Fitting a nanobody to a DUF2007 domain

A surface that mixes oily side chains with acidic ones poses a chemical problem: covering the oily groups is favorable, but stripping water from a charge is costly unless a partner replaces it. The target here, a DUF2007 domain-containing protein from Bacteroidota, has such a surface, and the binder is a nanobody. All the structures and outcomes that follow come from model predictions, and none from experiment.

Target sequence: MESDWQVVYSTDKEYIAEMIKALLEDNEMDAFIMNKKDSFYVTIGDIEIYVKRDDLLKAKLLINNSGFE

Starting nanobody: EVQLVESGGGLVQPGGSLRLSCAASGFTVNNYLMSWVRQAPGKGLEWVSYILPRSDRTNYADSVKGRFTISRDNSKNTLYLQMNSLRAEDTASYYCARIPLAQEAFDVWGQGTLVTVSS

Co-folded model of the target and the binder:
Amino acid sequence: MESDWQVVYSTDKEYIAEMIKALLEDNEMDAFIMNKKDSFYVTIGDIEIYVKRDDLLKAKLLINNSGFE
Amino acid sequence: EVQLVESGGGLVQPGGSLRLSCAASGFTVNNYLMSWVRQAPGKGLEWVSYILPRSDRTNYADSVKGRFTISRDNSKNTLYLQMNSLRAEDTASYYCARIPLAQEAFDVWGQGTLVTVSS
């Protein structure tokens, strides 16, 4: 489904989440950030970055390489 | 070996300008997310700016937005920070850093260059 969003990365650092989102967008992938720190039951405080299911593998590879090469 | 060397710091009056340089060796700057961070005396690290790999997309901390400009010269494998309209609160050691995002840490740091804004 086109609206099927998957978590590609999870971090407790806001600046990392913003950098990942910017990197994904610059590579033509839609991405959004969900900050779970405001959840009533959250004890970890994770910030999650979501991409569309079809972009998941491409996004994971890009994040793991931190760019190109 | 992978290295970053910062330069261009010094003493400047409020309202003045400085251009910091960060010469890289052992890797290609254009292929990595690069960042400037700073540390004021007795304070923690503060993120200042980043530039995306193979891109002109940049971002800045609110405290420096409109005054500082990050740039990259690929022919010299060098990162720059142009600092304008300097204020006393900009006094800090400035570091350039490479960020492998999946490690959530700066894996390569320079020794830093000290900027003192006297007022």

Residues are numbered sequentially along each chain, without an antibody numbering scheme. Every replacement is in the binder, and each round is compared with the current lead, initially the starting nanobody, which has no reliable modelled pose.

Round 1. What happens with alanine in place of Leu33 in CDR1 and lysine in place of Arg57 in CDR2?

Result: Predicted affinity decreases, and both replacements are dropped. Neither design docks convincingly, so contacts cannot explain the difference.

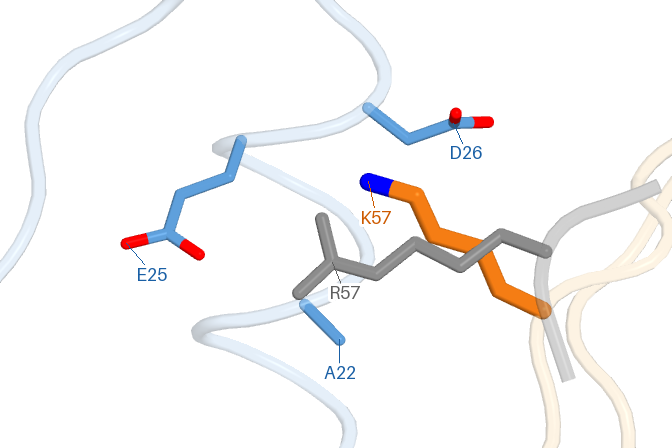
Lysine in place of Arg57 near target Ala22, Glu25 and Asp26, with the old side chain gray, the new one orange and target residues blue. Here and below, any dashes link polar atoms that lie close in one sampled model; a bond that most other predictions lack is treated as absent in the text.

Round 2. How does the binder fare with alanine in place of Arg57 and methionine in place of Leu101 in CDR3?

Result: It is predicted to bind more weakly, so the starting design stays. The pair removes a charge and a branched side chain, but again there is no dependable pose to interpret.

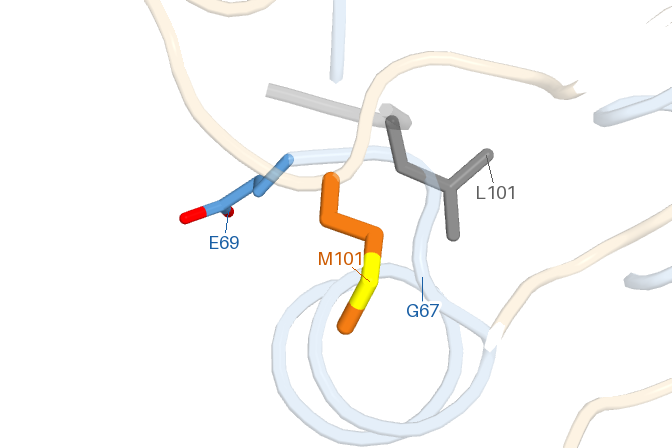
Methionine in place of Leu101 with target Gly67 and Glu69, the old binder overlaid on the new pose.

Round 3. What about aspartate in place of both Asn31 in CDR1 and Pro100 in CDR3?

Result: Predicted affinity is about the same, and neither is kept. A pose does emerge, in which Asp31 grazes target Phe68 and Asp100 hydrogen-bonds to target Ser66.

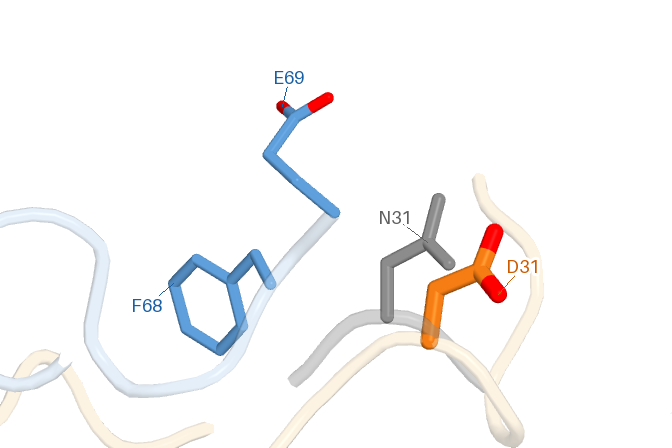
Aspartate in place of Asn31, with target Phe68 and Glu69.

Round 4. What does asparagine in place of Pro100 do alone?

Result: Predicted affinity increases, making this the current lead. The binder now has a defined pose, although Asn100 only brushes target Ser66. So light a contact explains little; removing proline's ring may let CDR3 take a more suitable shape.

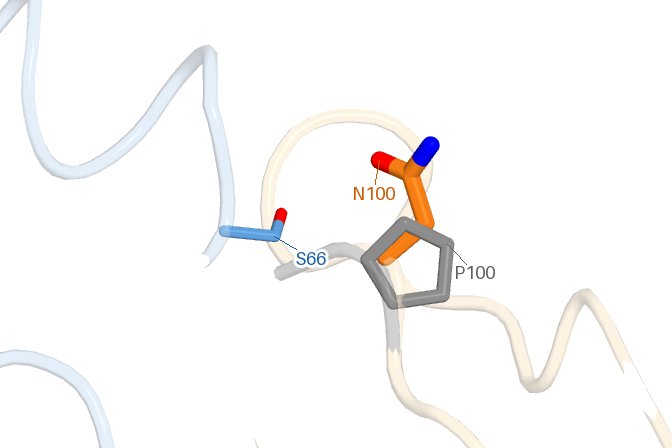
Asparagine in place of Pro100, with target Ser66.

Round 5. What follows from lysine in place of Tyr50 in CDR2?

Result: The variant is predicted to bind far more weakly and is discarded. Tyr50 hydrogen-bonds to target Glu18 and lies against the target's helical Glu18, Met19 and Ala22. With lysine the pose becomes uncertain, suggesting that a flexible, charged chain cannot supply the ring's broad packing surface.

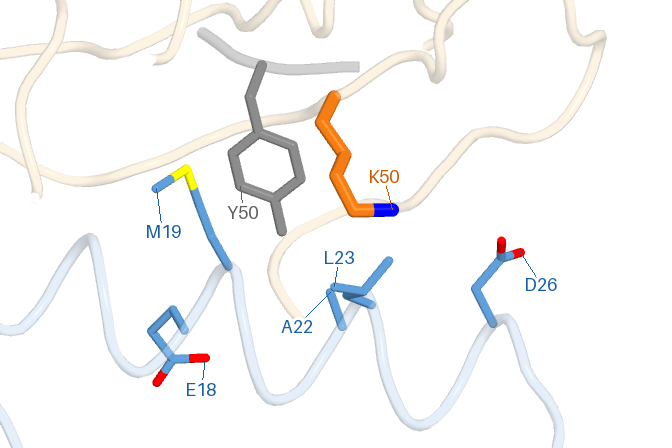
Lysine in place of Tyr50, with target Glu18, Met19, Ala22, Leu23 and Asp26.

Round 6. What is the effect of valine in place of Arg54 in CDR2 and isoleucine in place of Ala102 in CDR3?

Result: Predicted affinity falls, and the lead stands. Arg54 rests on target Phe68 and hydrogen-bonds to its backbone, while Ala102 skims target Tyr9, Ile63, Asn64 and Ser66. The variant has no reliable pose. Valine cannot make that side-chain bond and isoleucine may crowd its neighbors, so either could be responsible.

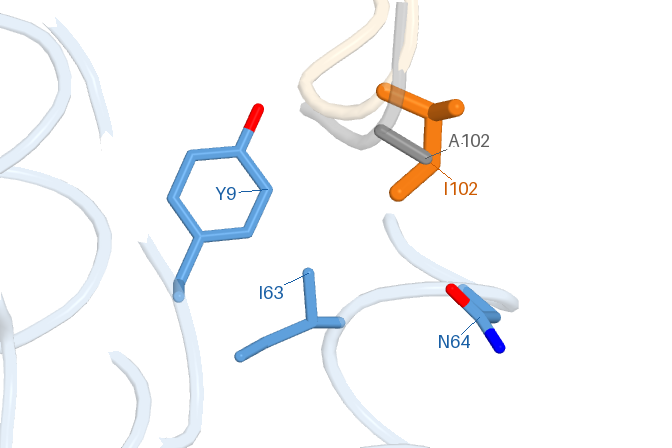
Isoleucine in place of Ala102, with target Tyr9, Ile63 and Asn64.

Round 7. How do glycine in place of Asn30 in CDR1 and histidine in place of Ile99 in CDR3 perform?

Result: Predicted affinity increases greatly, and both join the lead. Position 30 has no lasting target contact before or after, and His99 packs against target Met19 as isoleucine does.

The contacts shift elsewhere. Binder Leu33, Pro53 and Leu101 gain packing against target Ser66, Gly67 and Ile63, respectively. Binder Tyr32 leaves target Glu69, and binder Trp47 and Leu101 leave target Met19. The loops appear to settle differently, though neither replacement can be credited alone.

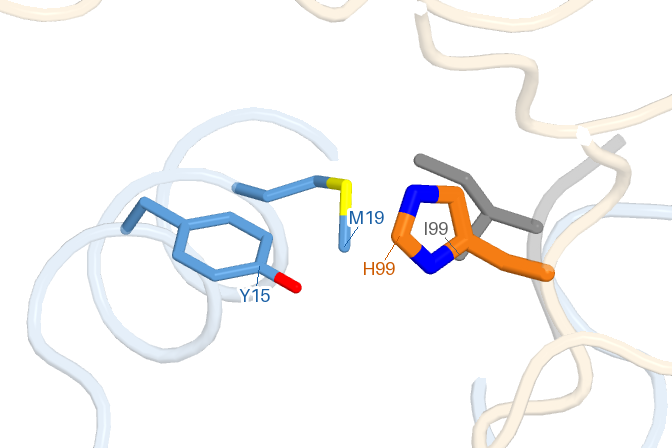
Histidine in place of Ile99, with target Tyr15 and Met19.

Round 8. What happens with aspartate in place of Ser55 in CDR2?

Result: Weaker binding is predicted, so serine stays. Its hydrogen bond to target Asp26 gives way to two negative charges close together, which probably repel. Binder Glu104 also loses its salt bridge to target Lys13 and its packing against target Ile16.

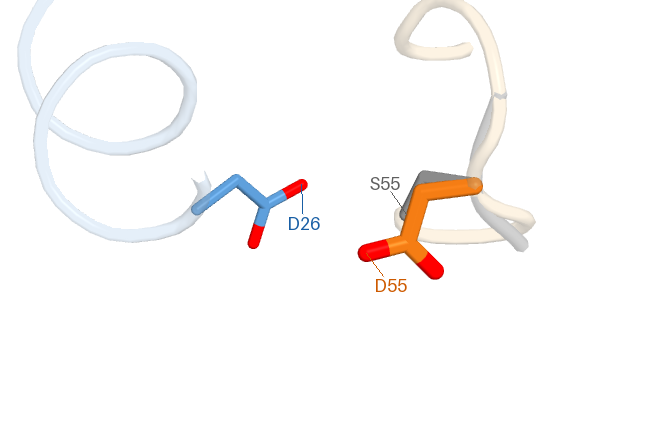
Aspartate in place of Ser55, with target Asp26.

Round 9. What about histidine in place of Tyr32 in CDR1 and leucine in place of Ser55?

Result: This design is predicted to bind more tightly and becomes the current lead. Tyr32 grazes only target Phe68, whereas the smaller His32 lightly follows the target from Asn65 through Phe68. Leu55 trades the hydrogen bond to target Asp26 for packing against it.

Binder Leu101 gains contact with target Ile16, while binder Leu52, Pro53 and Glu104 lose contacts with target Leu23, Gly67 and Thr11, respectively. This round alone cannot divide the credit.

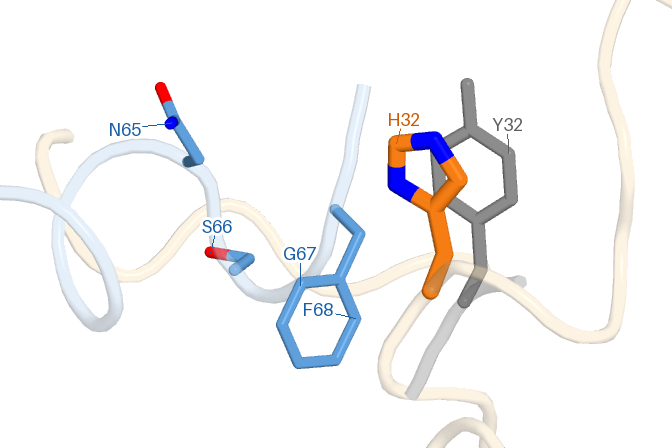
Histidine in place of Tyr32, with target Asn65, Ser66, Gly67 and Phe68.

Round 10. What comes of isoleucine in place of Arg54 and leucine in place of Glu104 in CDR3?

Result: Predicted affinity drops sharply, and both are rejected. Ile54 still packs against target Phe68, and Leu104 packs against target Tyr9, where glutamate only brushes target Tyr9 and Ser10. These contacts do not account for the loss.

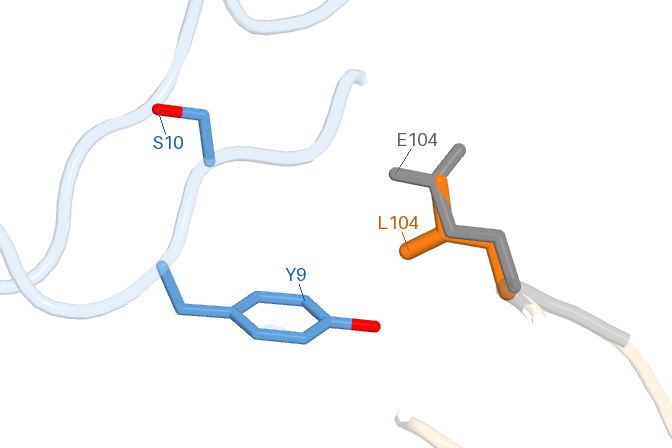
Leucine in place of Glu104, with target Tyr9 and Ser10.

Round 11. How does phenylalanine in place of Leu101 fare?

Result: Much weaker binding is predicted, and leucine remains. Leu101 nestles among target Tyr9, Ile16, Ile20 and Ile63, with backbone hydrogen bonds to target Tyr9 and Ser66. Phenylalanine leaves no trustworthy pose. It is also hydrophobic, so its larger, flat ring probably fits this pocket poorly.

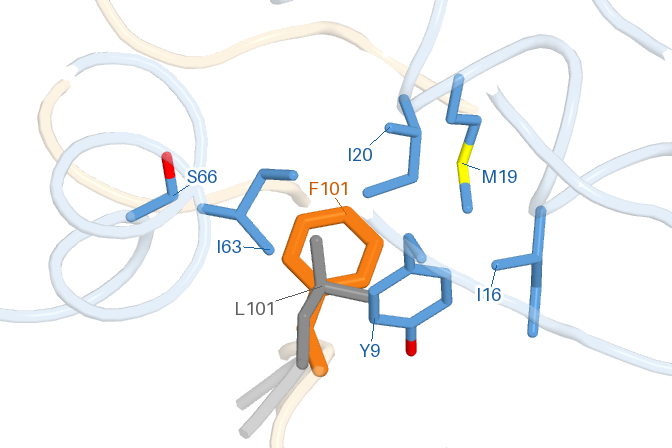
Phenylalanine in place of Leu101, with target Tyr9, Ile16, Met19, Ile20, Ile63 and Ser66.

Round 12. What do tyrosine in place of Asn100 and serine in place of Ala102 do?

Result: Predicted affinity decreases, leaving the lead unchanged. Asn100 grazes target Asn64 and Ser66, and tyrosine only the latter; Ser102 keeps alanine's packing against target Asn64. Binder Glu104 gains a hydrogen bond to target Thr11 and a salt bridge to target Lys13, but nears the like-charged target Asp12. These mixed changes give no clear cause.

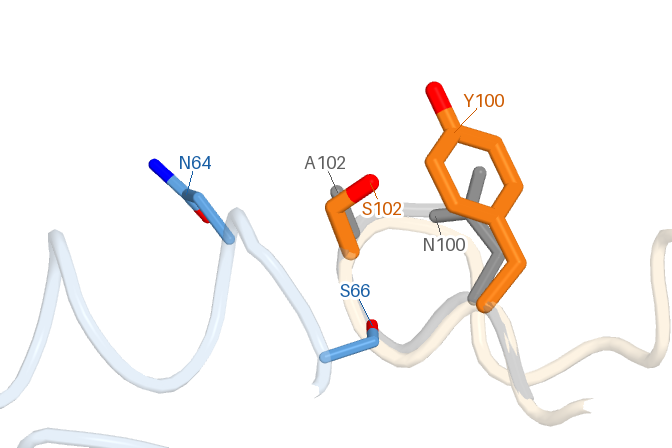
Tyrosine in place of Asn100 and serine in place of Ala102, with target Asn64 and Ser66.

Round 13. What is the effect of aspartate in place of Asn31 and tyrosine in place of His32?

Result: The variant is predicted to bind more weakly and is set aside. Asp31 still packs against target Phe68 but lacks Asn31's backbone-to-backbone hydrogen bond with it, and Tyr32 brushes only target Ser66. Binder Leu33 loses its backbone bond to target Ser66, and binder Arg54 and Leu101 lose packing against target Phe68 and Ile16, respectively. Together, the replacements seem to loosen CDR1's pairing with the target loop.

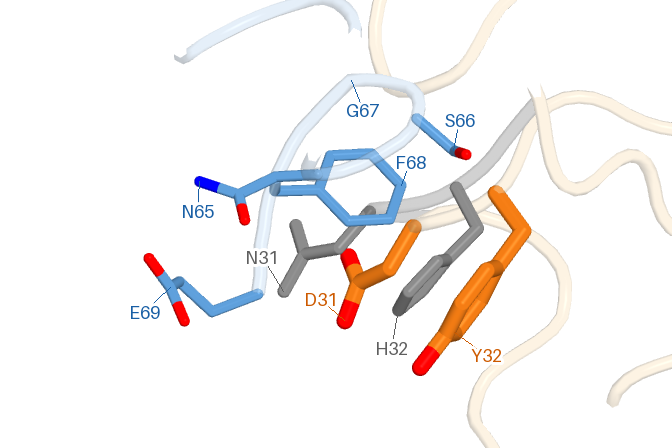
Aspartate in place of Asn31 and tyrosine in place of His32, with target Asn65 through Glu69.

Round 14. What happens with serine in place of Leu55?

Result: Predicted affinity hardly changes, and the lead keeps leucine. Serine restores the hydrogen bond to target Asp26. Binder Leu52 gains packing against target Leu23 and Asp26, and binder Pro53 against target Gly67, while binder Leu101 leaves target Ile16. Since either residue serves at position 55, His32 probably supplies the gain in round 9.

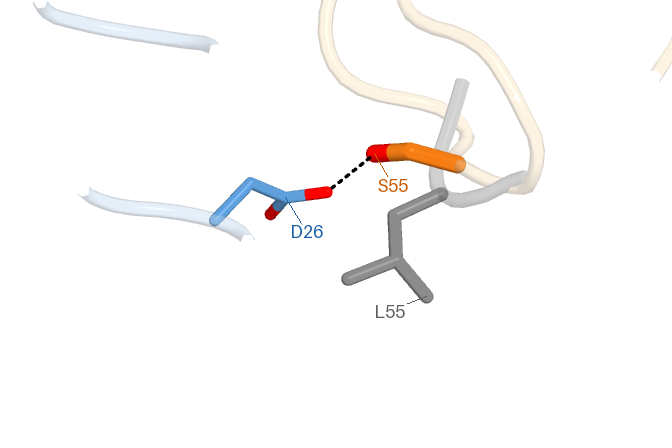
Serine in place of Leu55, with target Asp26.

Round 15. What about valine in place of Leu52 in CDR2 and glycine in place of Phe106 in CDR3?

Result: A large decrease in affinity is predicted, so neither is kept. Leu52 packs against target Ala22 and Phe106 just reaches target Tyr15, but the variant has no settled pose. Valine may be too short, or losing the aromatic ring may leave CDR3 unsupported.

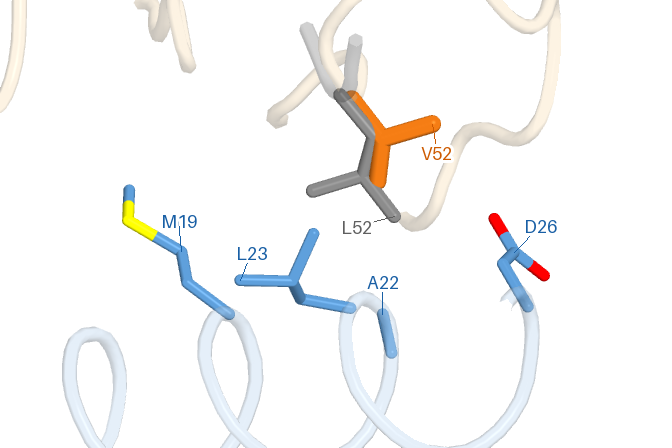
Valine in place of Leu52, with target Met19, Ala22, Leu23 and Asp26.

Round 16. How does lysine in place of Arg54 perform?

Result: Predicted affinity declines, and arginine stays. Lysine leaves target Phe68 and merely grazes target Asp26 and Asn27. Binder His32 gains packing against target Phe68, but binder Pro53 loses it, and binder Asn31 and Leu33 lose their backbone bonds to the target loop. Charge alone seems insufficient; arginine's flat guanidinium group may suit this spot better.

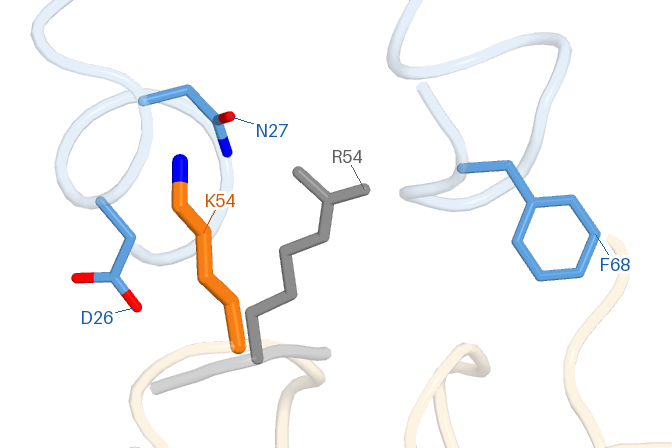
Lysine in place of Arg54, with target Asp26, Asn27 and Phe68.

Round 17. What follows from serine in place of Thr58 in CDR2?

Result: Predicted affinity is essentially level, and threonine is retained. Neither residue makes steady contact with the target. Binder Tyr50 gains a hydrogen bond to target Glu18 and binder Leu52 gains packing against target Leu23, without evident benefit.

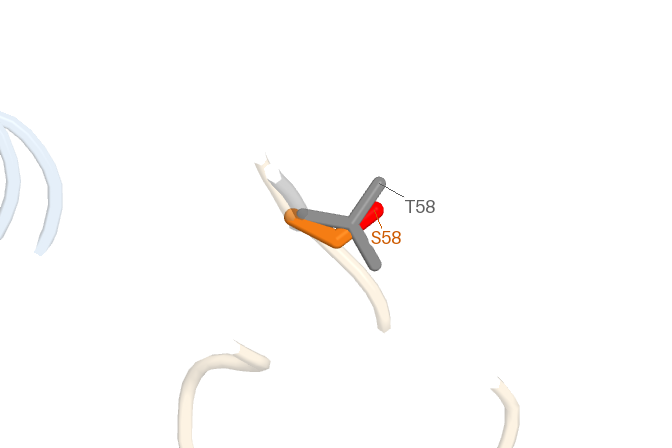
Serine in place of Thr58, with no target residue near enough to draw.

Round 18. What do asparagine in place of Tyr50 and methionine in place of Arg57 do?

Result: The design is predicted to bind far more weakly and is dropped. Tyr50 covers target Met19, while Arg57 lies against target Ala22 and forms salt bridges with target Glu25 and Asp26. The variant does not dock reliably, plausibly because it lacks both ring and charge, though their shares are unknown.

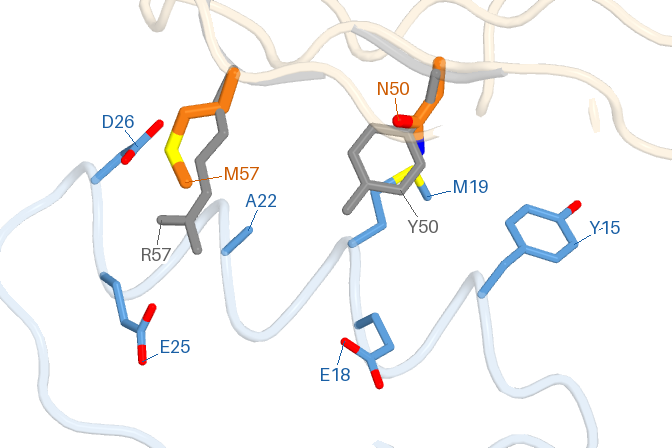
Asparagine in place of Tyr50 and methionine in place of Arg57, overlaid on the earlier pose with target Tyr15, Glu18, Met19, Ala22, Glu25 and Asp26.

Round 19. What happens with lysine in place of Leu33 and proline in place of Leu55?

Result: Predicted affinity falls steeply, and the lead stands. Leu33 packs against target Met19, Leu23 and Ser66 and bonds to the Ser66 backbone, while Leu55 rests on target Asp26. The variant has no credible pose. Lysine may bury a charge in an oily patch, or proline may distort CDR2.

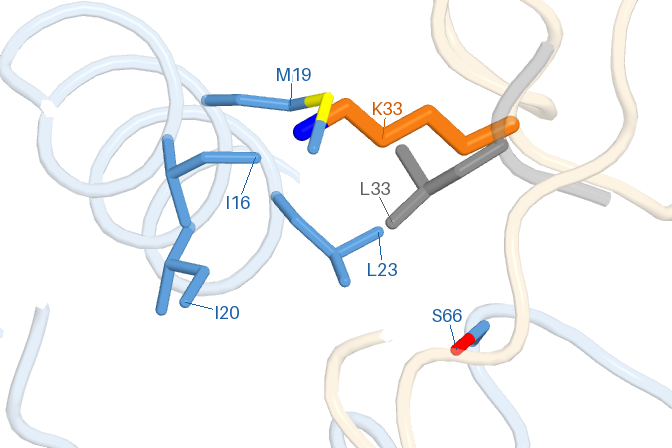
Lysine in place of Leu33, overlaid on the earlier pose with target Ile16, Met19, Ile20, Leu23 and Ser66.

The best design overall is that of round 9, carrying Gly30, His32, Leu55, His99 and Asn100. It is predicted to bind far more tightly than the start, with moderate confidence in its modelled interface.

Final nanobody: EVQLVESGGGLVQPGGSLRLSCAASGFTVGNHLMSWVRQAPGKGLEWVSYILPRLDRTNYADSVKGRFTISRDNSKNTLYLQMNSLRAEDTASYYCARHNLAQEAFDVWGQGTLVTVSS

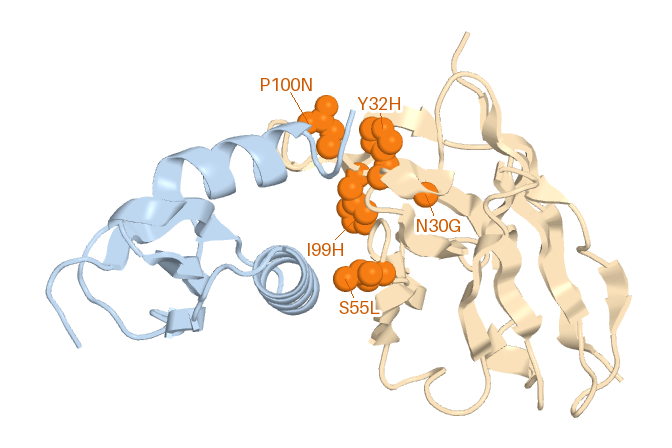
The final complex, with the target pale blue, the binder pale orange and side chains that differ from the start as orange spheres.

Against this target, the predictions favor closely fitted hydrophobic packing: binder Leu101 among target Tyr9, Ile16, Ile20 and Ile63, and binder Tyr50 over target Met19. Binder Leu33, Leu52 and His99 cover more of the same helix, and binder Arg57 meets its acidic Glu25 and Asp26, although these positions are tested only in pairs. Along the target's Ser66 to Phe68 loop, the predictions favor backbone hydrogen bonds from binder Asn31 and Leu33, arginine at binder position 54 and probably histidine at 32. The large gain from binder Gly30 and His99 belongs to the pair.

Binder position 55 accepts serine or leucine, and 58 threonine or serine. The predictions advise against an acid at binder position 55 facing target Asp26, phenylalanine at 101, lysine at 50 or 54, and the original proline at 100.